# Fitting a minibinder to a bacterial TIGR02266 family protein

Target, a bacterial TIGR02266 family protein: MSDGRPSRPLSDPHRRDPRRYRRRTVRVRVDYVSDTGAHRDTATTLGAGGVFVHTDRPLPRGTSLALRFRLPGGDRVHEIQGCVVWCRPASDAAAYAAGMGIRFTNPVAAAVLARDLRNLD

Starting minibinder, 89 residues: MIKVKLLKSLLDSVRKYLIKNEKDEITLTFKSKDGFILKIYYDFDEIEGKFEVIFTVIDPKGKAQAFETDIEFEESFINDVIVLLPYKQ

Co-folded model of the target and the binder:
Amino acid sequence: MSDGRPSRPLSDPHRRDPRRYRRRTVRVRVDYVSDTGAHRDTATTLGAGGVFVHTDRPLPRGTSLALRFRLPGGDRVHEIQGCVVWCRPASDAAAYAAGMGIRFTNPVAAAVLARDLRNLD
Amino acid sequence: MIKVKLLKSLLDSVRKYLIKNEKDEITLTFKSKDGFILKIYYDFDEIEGKFEVIFTVIDPKGKAQAFETDIEFEESFINDVIVLLPYKQ
Repeated sequence: MSDGRPSRPLSDPHRRDPRRYRRRTVRVRVDYVSDTGAHRDTATTLGAGGVFVHTDRPLPRGTSLALRFRLPGGDRVHEIQGCVVWCRPASDAAAYAAGMGIRFTNPVAAAVLARDLRNLD
Repeated sequence: MIKVKLLKSLLDSVRKYLIKNEKDEITLTFKSKDGFILKIYYDFDEIEGKFEVIFTVIDPKGKAQAFETDIEFEESFINDVIVLLPYKQ
């Protein structure tokens, strides 16, 4: 077995599940705090396992964050710990928006979010 | 006949196509004259910053095996798929 995620059989190969987590395109304002300060930016992809935040100044990979946000139409303030797992730097020629992918690291908070995401439409 | 190098070249071309065209996913389907079917599904996970690849091999009797990895173009992963195909027949 190689390092990283090795290949593995799927339990039902005729039923396609192309994603482990449901991800949604969103426009959600996110407050987030790291060792270096507090920020507010817009999340553009949100799932039960993480979020992509659009920013021209992404934080470095490995940065721990505390995030706060509400879902559209919801009253709950989600407070979730996460870690930056990759960055897309700002580029005028890029096909994708600049930002950072954040993996949630608190499974209890992530489970509450997952439940609320299932209740969106 | 599918060889490891040809499959890697195809996968690299598909990845470049998805990036150039801002597409998150694609499914490719190939059928051998012996009745084997290979399906390749690509998906870019924007949160993790990785492509995920699922190979599904369906033999002529309809039995399917599928493999998933978020490690693109690893030779061991490609070899897991190749041994299921009848490239010698």

The target site combined an arginine-rich N-terminal loop region, from Gly4 to Thr25, with strands bearing Thr45, Phe52, Trp86 and Arg88 and a helical patch at Tyr96 and Ala97. All structures and binding effects here were computed, not measured. The starting design, which could not be placed reliably on the target, was the first running best.

## Around the binder's fold

The first variant combined Leu18Phe in helix 1, Asp70Phe in strand 5, and Asp24Leu and Asp80Glu in loops. None of the original residues had assignable target contacts. The prediction was essentially unchanged and the placement remained uncertain, so the starting design stayed.

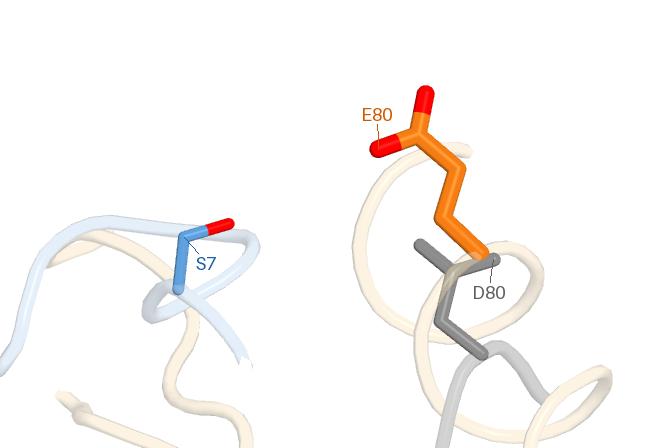
Asp80Glu is shown near target Ser7, with the old side chain gray, the new one orange and target residues blue. Each close-up shows one of several predicted models, with close polar atoms joined by dashes; some don't hold up in repeat predictions, and the text doesn't count them.

Gly49Phe put a ring on strand 4, where the glycine had no established partner. It was computed to be unfavorable and was dropped. With the binding geometry still unresolved, no contact could explain why.

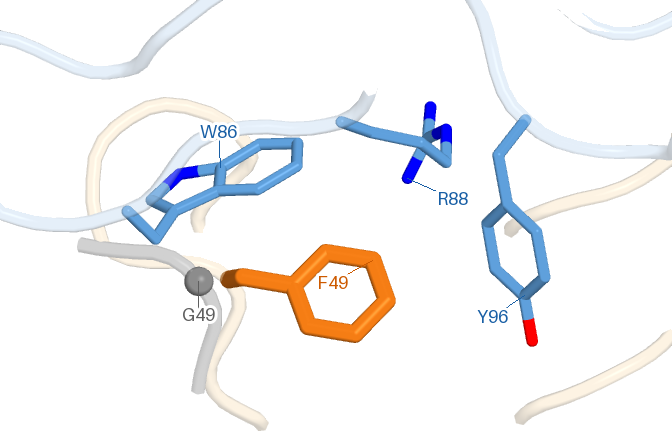
Gly49Phe is shown with target Trp86, Arg88 and Tyr96.

Glu46Met removed a charge from a loop whose contacts were also undefined. The variant came out about level, again without a dependable orientation, and was not kept.

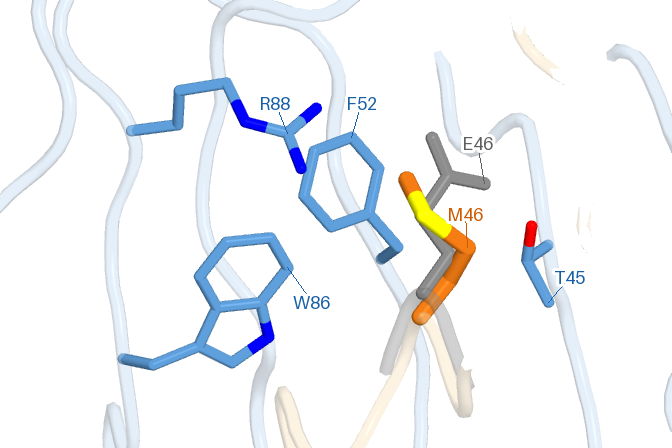
Glu46Met is shown with target Thr45, Phe52, Trp86 and Arg88.

Ala64Asp added an acid to strand 5, at another position without known partners. The prediction hardly moved and the binder remained unplaced, so alanine stayed.

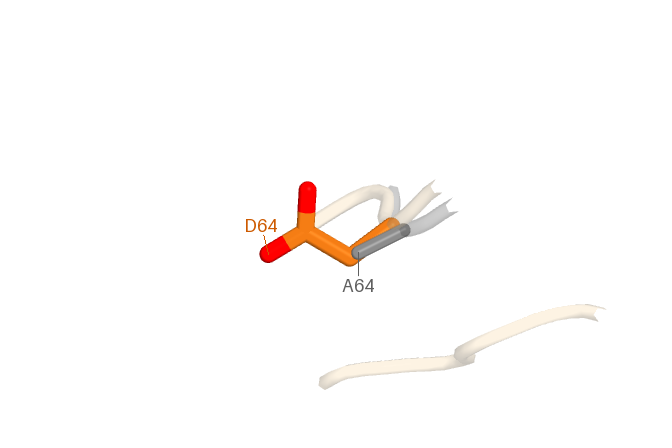
Ala64Asp is shown with the old binder superimposed on the new pose.

Arg15Glu reversed a charge in helix 1, where the arginine's contacts were unknown. The modelled interface improved, making this the running best. The binder now had a credible placement, although its Glu15 made no consistent target contact. A more negative binder may have better complemented the arginine-rich site.

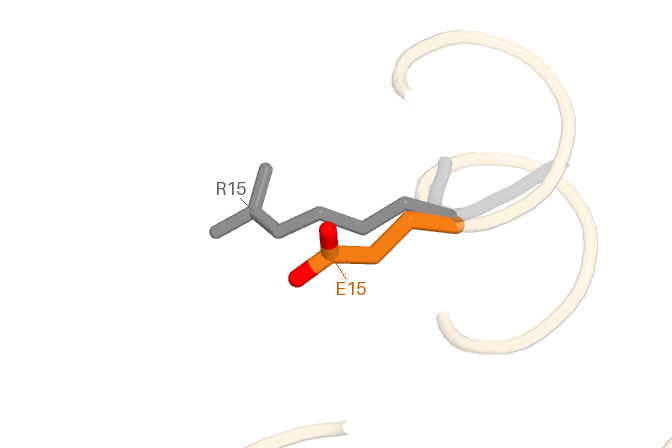
Arg15Glu is shown with the old binder superimposed on the new pose.

## The binder's central strands and nearby loops

Ile58Val shortened a strand 4 side chain that rested against target Pro13. The modelled interaction was about as strong as before, and isoleucine was retained. The binder shifted and valine found no lasting partner, suggesting that this contact mattered little.

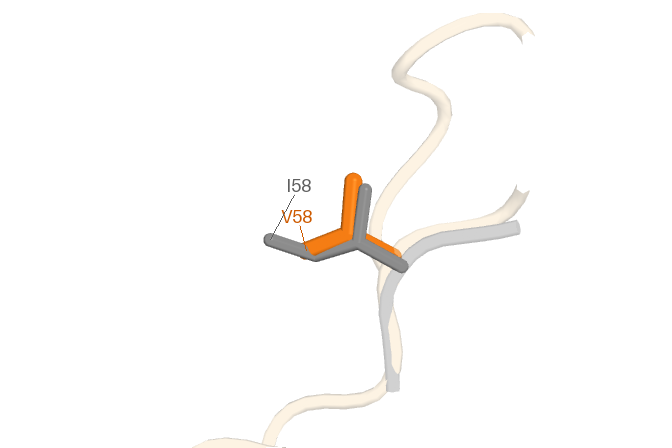
Ile58Val is shown with the old binder overlaid on the new pose.

Glu22Ile, Asp43Gly, Glu46Arg and Glu68Thr came together. Binder Glu22 had touched target Ala95, while binder Asp43 and Glu68 formed salt bridges with target Arg23 and Arg16, respectively. Binder Glu46 had engaged the target's strands, hydrogen-bonding to Thr45, lying against Phe52, making a backbone hydrogen bond to Trp86 and pairing with Arg88. The variant came out behind in the prediction and lost its defined placement. Removing acids that faced arginines probably hurt, but no mutation was isolated.

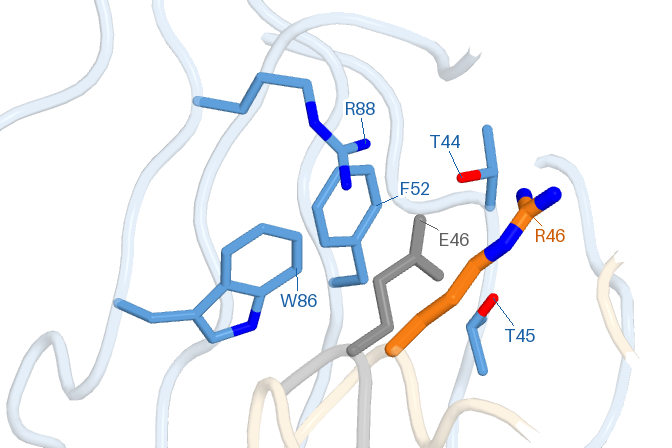
Glu46Arg is shown with target Thr45, Phe52, Trp86 and Arg88.

Phe44Tyr, Glu46Pro, Ile47Arg and Glu48Asp altered strand 3 and the following loop. Alongside the Glu46 contacts, binder Phe44 had touched target Trp86, binder Ile47 had nestled against target Arg23, Thr45, Gly50 and Val51, and binder Glu48 had paired with target Arg103. The modelled interface deteriorated sharply, leaving no reliable arrangement. Proline may have distorted the loop, or arginine may have fitted poorly into isoleucine's niche.

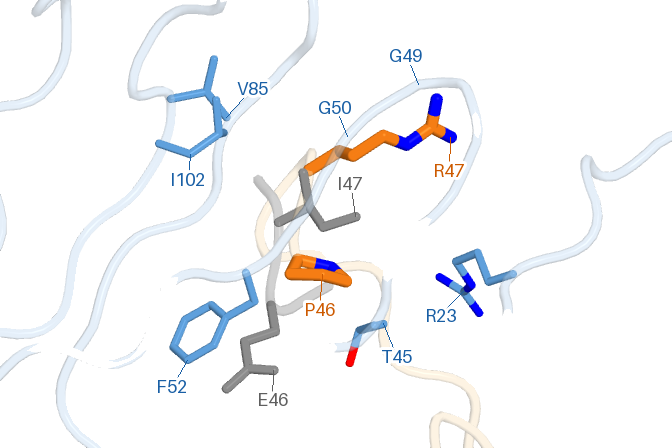
Ile47Arg and Glu46Pro are shown with target Arg23, Thr45, Gly50 and Phe52.

Another variant carried Lys23Arg, Glu25Leu, Glu46Asp and Ala66Leu. Besides shortening Glu46, it changed binder loop residue Lys23, which had a backbone hydrogen bond to target Tyr96, and two strand positions without regular partners. The modelled interaction got weaker and the placement became uncertain. Aspartate perhaps could not reach glutamate's partners, though the other mutations may have contributed. The Arg15Glu design remained the running best.

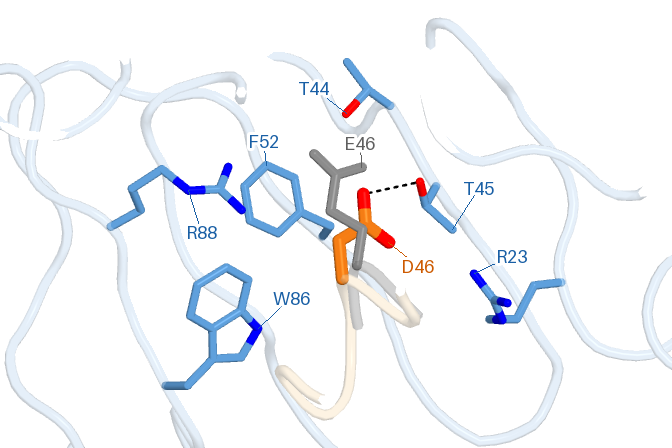
Glu46Asp is shown with target Thr45, Phe52, Trp86 and Arg88.

## Along the target's N-terminal segment

Leu84Glu replaced a strand 6 leucine that had no persistent target contact. It came out far ahead in the prediction and became the running best. The binder moved, and its Glu84 lay against target Gly4 and made main-chain hydrogen bonds with target Arg5 and Ser7. Binder Glu15 gained a salt bridge to target Arg88, and binder Ile19 met target Arg88 and Ala97. Main-chain bonds do not require glutamate, so its charge may have helped indirectly, by favoring alignment with this basic segment.

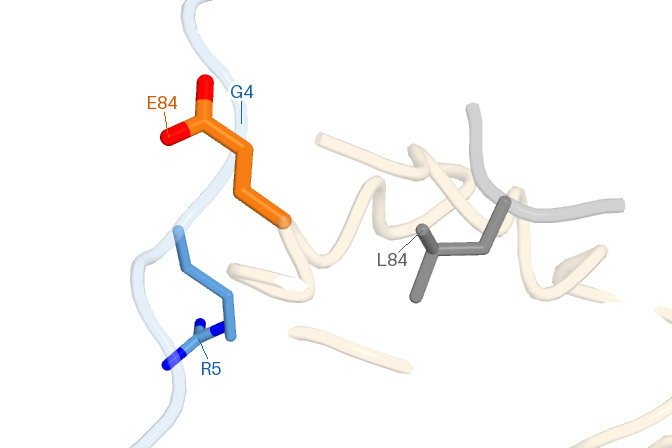
Leu84Glu is shown with target Gly4 and Arg5, the old binder overlaid on the new pose.

Glu68Phe changed a strand 5 residue that now held target Arg8 through both backbone pairing and a salt bridge, and also touched target Leu10. It was computed to be strongly unfavorable. In a shifted complex, phenylalanine only grazed target Arg5, Pro6 and Ser7, and binder Ile19 and Ile54 lost packing contacts. The ring apparently could not substitute for the charge pairing.

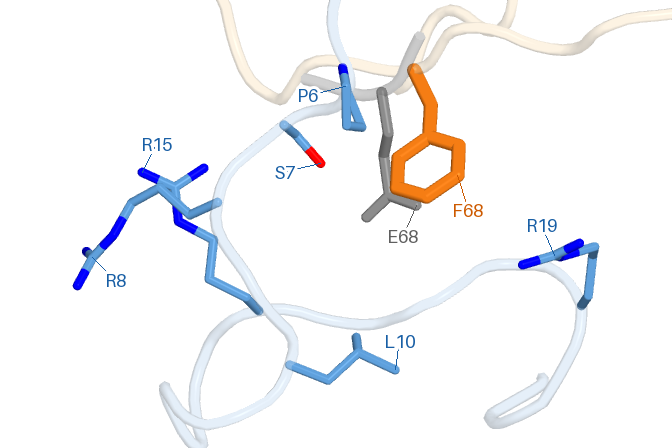
Glu68Phe is shown with target Pro6, Ser7, Arg8 and Leu10.

Tyr41Arg placed a positive charge on strand 3, where tyrosine had no stable partner. The prediction stayed about level, and the mutation was not adopted. The arginine lay against target Arg16, where packing may have offset repulsion. Binder Ile19 left target Arg88 and Ala97, suggesting those contacts were dispensable.

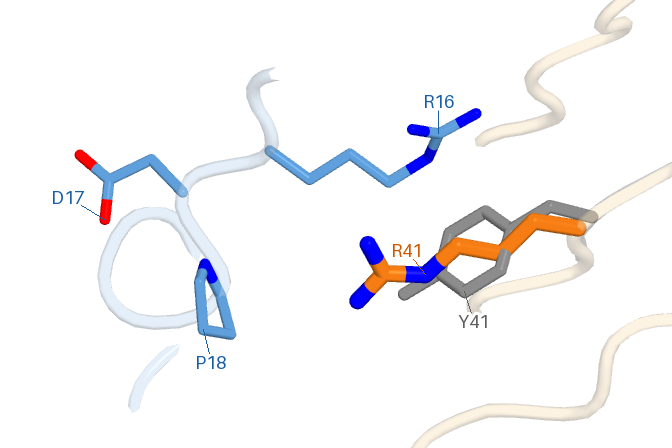
Tyr41Arg is shown with target Arg16, Asp17 and Pro18.

Ala66Arg, Glu68Leu, Asp70Pro and Glu84Pro spanned strands 5 and 6. The original residues had made backbone hydrogen bonds along target Arg5, Ser7, Arg8 and Leu10. The modelled interaction became much weaker. The binder repositioned, its Arg66 touching target Leu10 but approaching the like charge of target Arg15, and its Leu68 meeting target Arg20. Neither proline held a contact. Proline lacks a backbone amide hydrogen, so disrupted pairing plausibly compounded the loss of acids.

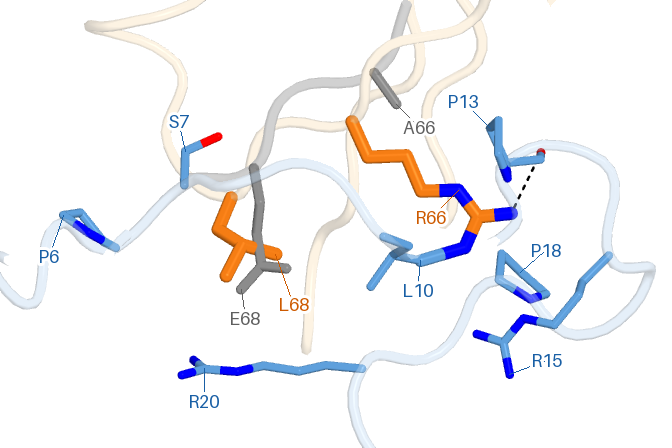
Ala66Arg and Glu68Leu are shown with target Leu10, Arg15 and Arg20, the old binder overlaid on the new pose.

## Across the target's strands and loops

Tyr41Asn, Gly49Gln, Glu74Leu and Ile82Asn were introduced together. Binder Tyr41 had no regular partner, binder Gly49 and Glu74 had brushed target Trp86 and Arg61, respectively, and binder Ile82 in strand 6 had touched target Gly4 and paired backbones with target Arg5. This variant fell far behind in the prediction and could not be positioned reliably. Crowding at position 49 would also fit the Gly49Phe result, but the cause remained unresolved.

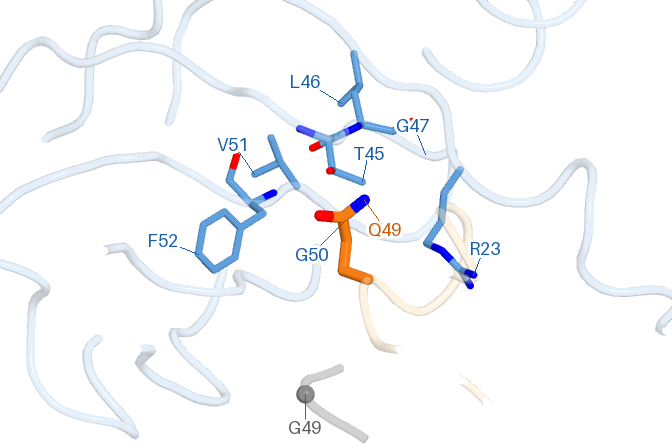
Gly49Gln is shown near target Arg23, Thr45 and Phe52, the variant overlaid on the earlier pose.

Glu68Asp shortened the binder acid that engaged target Arg8 and Leu10. The modelled interface deteriorated greatly, and glutamate stayed. The binder shifted, aspartate kept no consistent contact, and binder Glu15 lost its bridge to target Arg88. Together with Glu68Phe, this suggested that the position needed reach as well as charge.

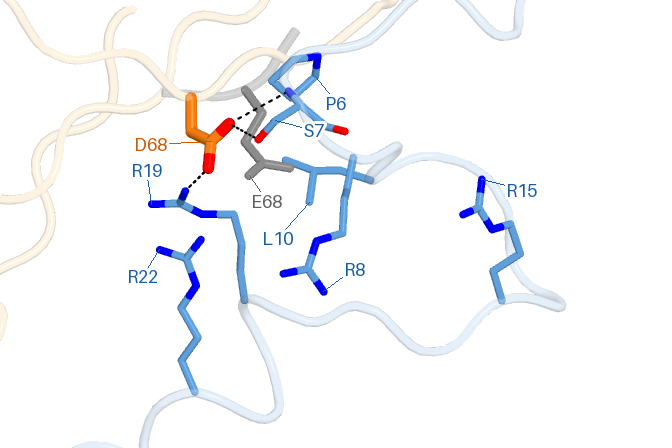
Glu68Asp is shown with target Arg8, Leu10 and Arg19.

Tyr42Phe, Glu48Arg, Glu72Pro and Glu74Ser were combined next. Binder Glu48 had bridged to target Arg103, binder Glu74 in helix 2 had skimmed target Arg61, and the two strand residues lacked steady partners. The set was computed to be favorable and became the running best. Binder Arg48 settled against target Tyr21 and binder Pro72 grazed target Arg5, while binder Phe42 and Ser74 held no contacts. Elsewhere, binder Asp24 gained salt bridges to target Arg20 and Arg23, and binder Glu22 met target Thr25. These gains may have outweighed packing lost by binder Ile19 and Phe44, though no single mutation could be credited.

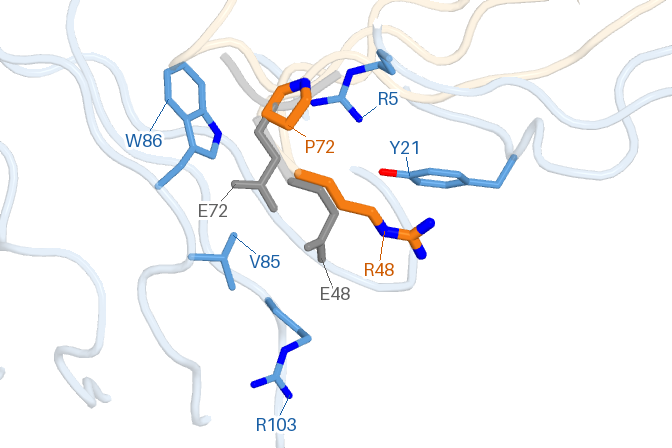
Glu48Arg and Glu72Pro are shown with target Arg5, Tyr21, Trp86 and Arg103.

## The whole interface

The best design overall carried Arg15Glu, Tyr42Phe, Glu48Arg, Glu72Pro, Glu74Ser and Leu84Glu, and came out far ahead of the start in the prediction.

Its sequence: MIKVKLLKSLLDSVEKYLIKNEKDEITLTFKSKDGFILKIYFDFDEIRGKFEVIFTVIDPKGKAQAFETDIPFSESFINDVIVELPYKQ

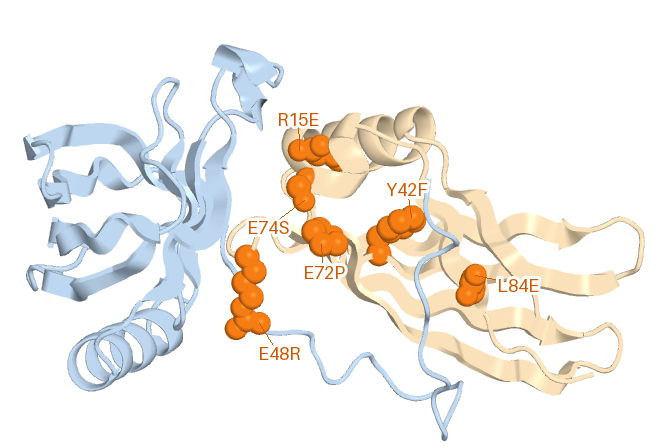
The final complex is shown with the target pale blue, the binder pale orange and mutated side chains as orange spheres.

The predictions favored an acidic binder that paired backbones with the target's N-terminal segment through binder positions 66, 68, 82 and 84. Single mutations supported glutamate at 15, 68 and 84, with binder Glu68 ultimately reaching target Arg8 and Arg19. Contacts and grouped mutations gave less direct support to binder acids at 24 and 43 facing target Arg20 and Arg23, and to binder Glu46 and hydrophobic Ile47 against the target's strands. Binder Phe73 and Phe77 supplied aromatic packing on target Trp86 but were never varied.

The predictions disfavored an aromatic or shortened side chain at binder position 68, bulk at 49, and combinations that replaced Glu46 or put prolines at backbone-bonding positions. They favored well-placed acids over negative charge everywhere, since the glutamates at 48, 72 and 74 could be given up.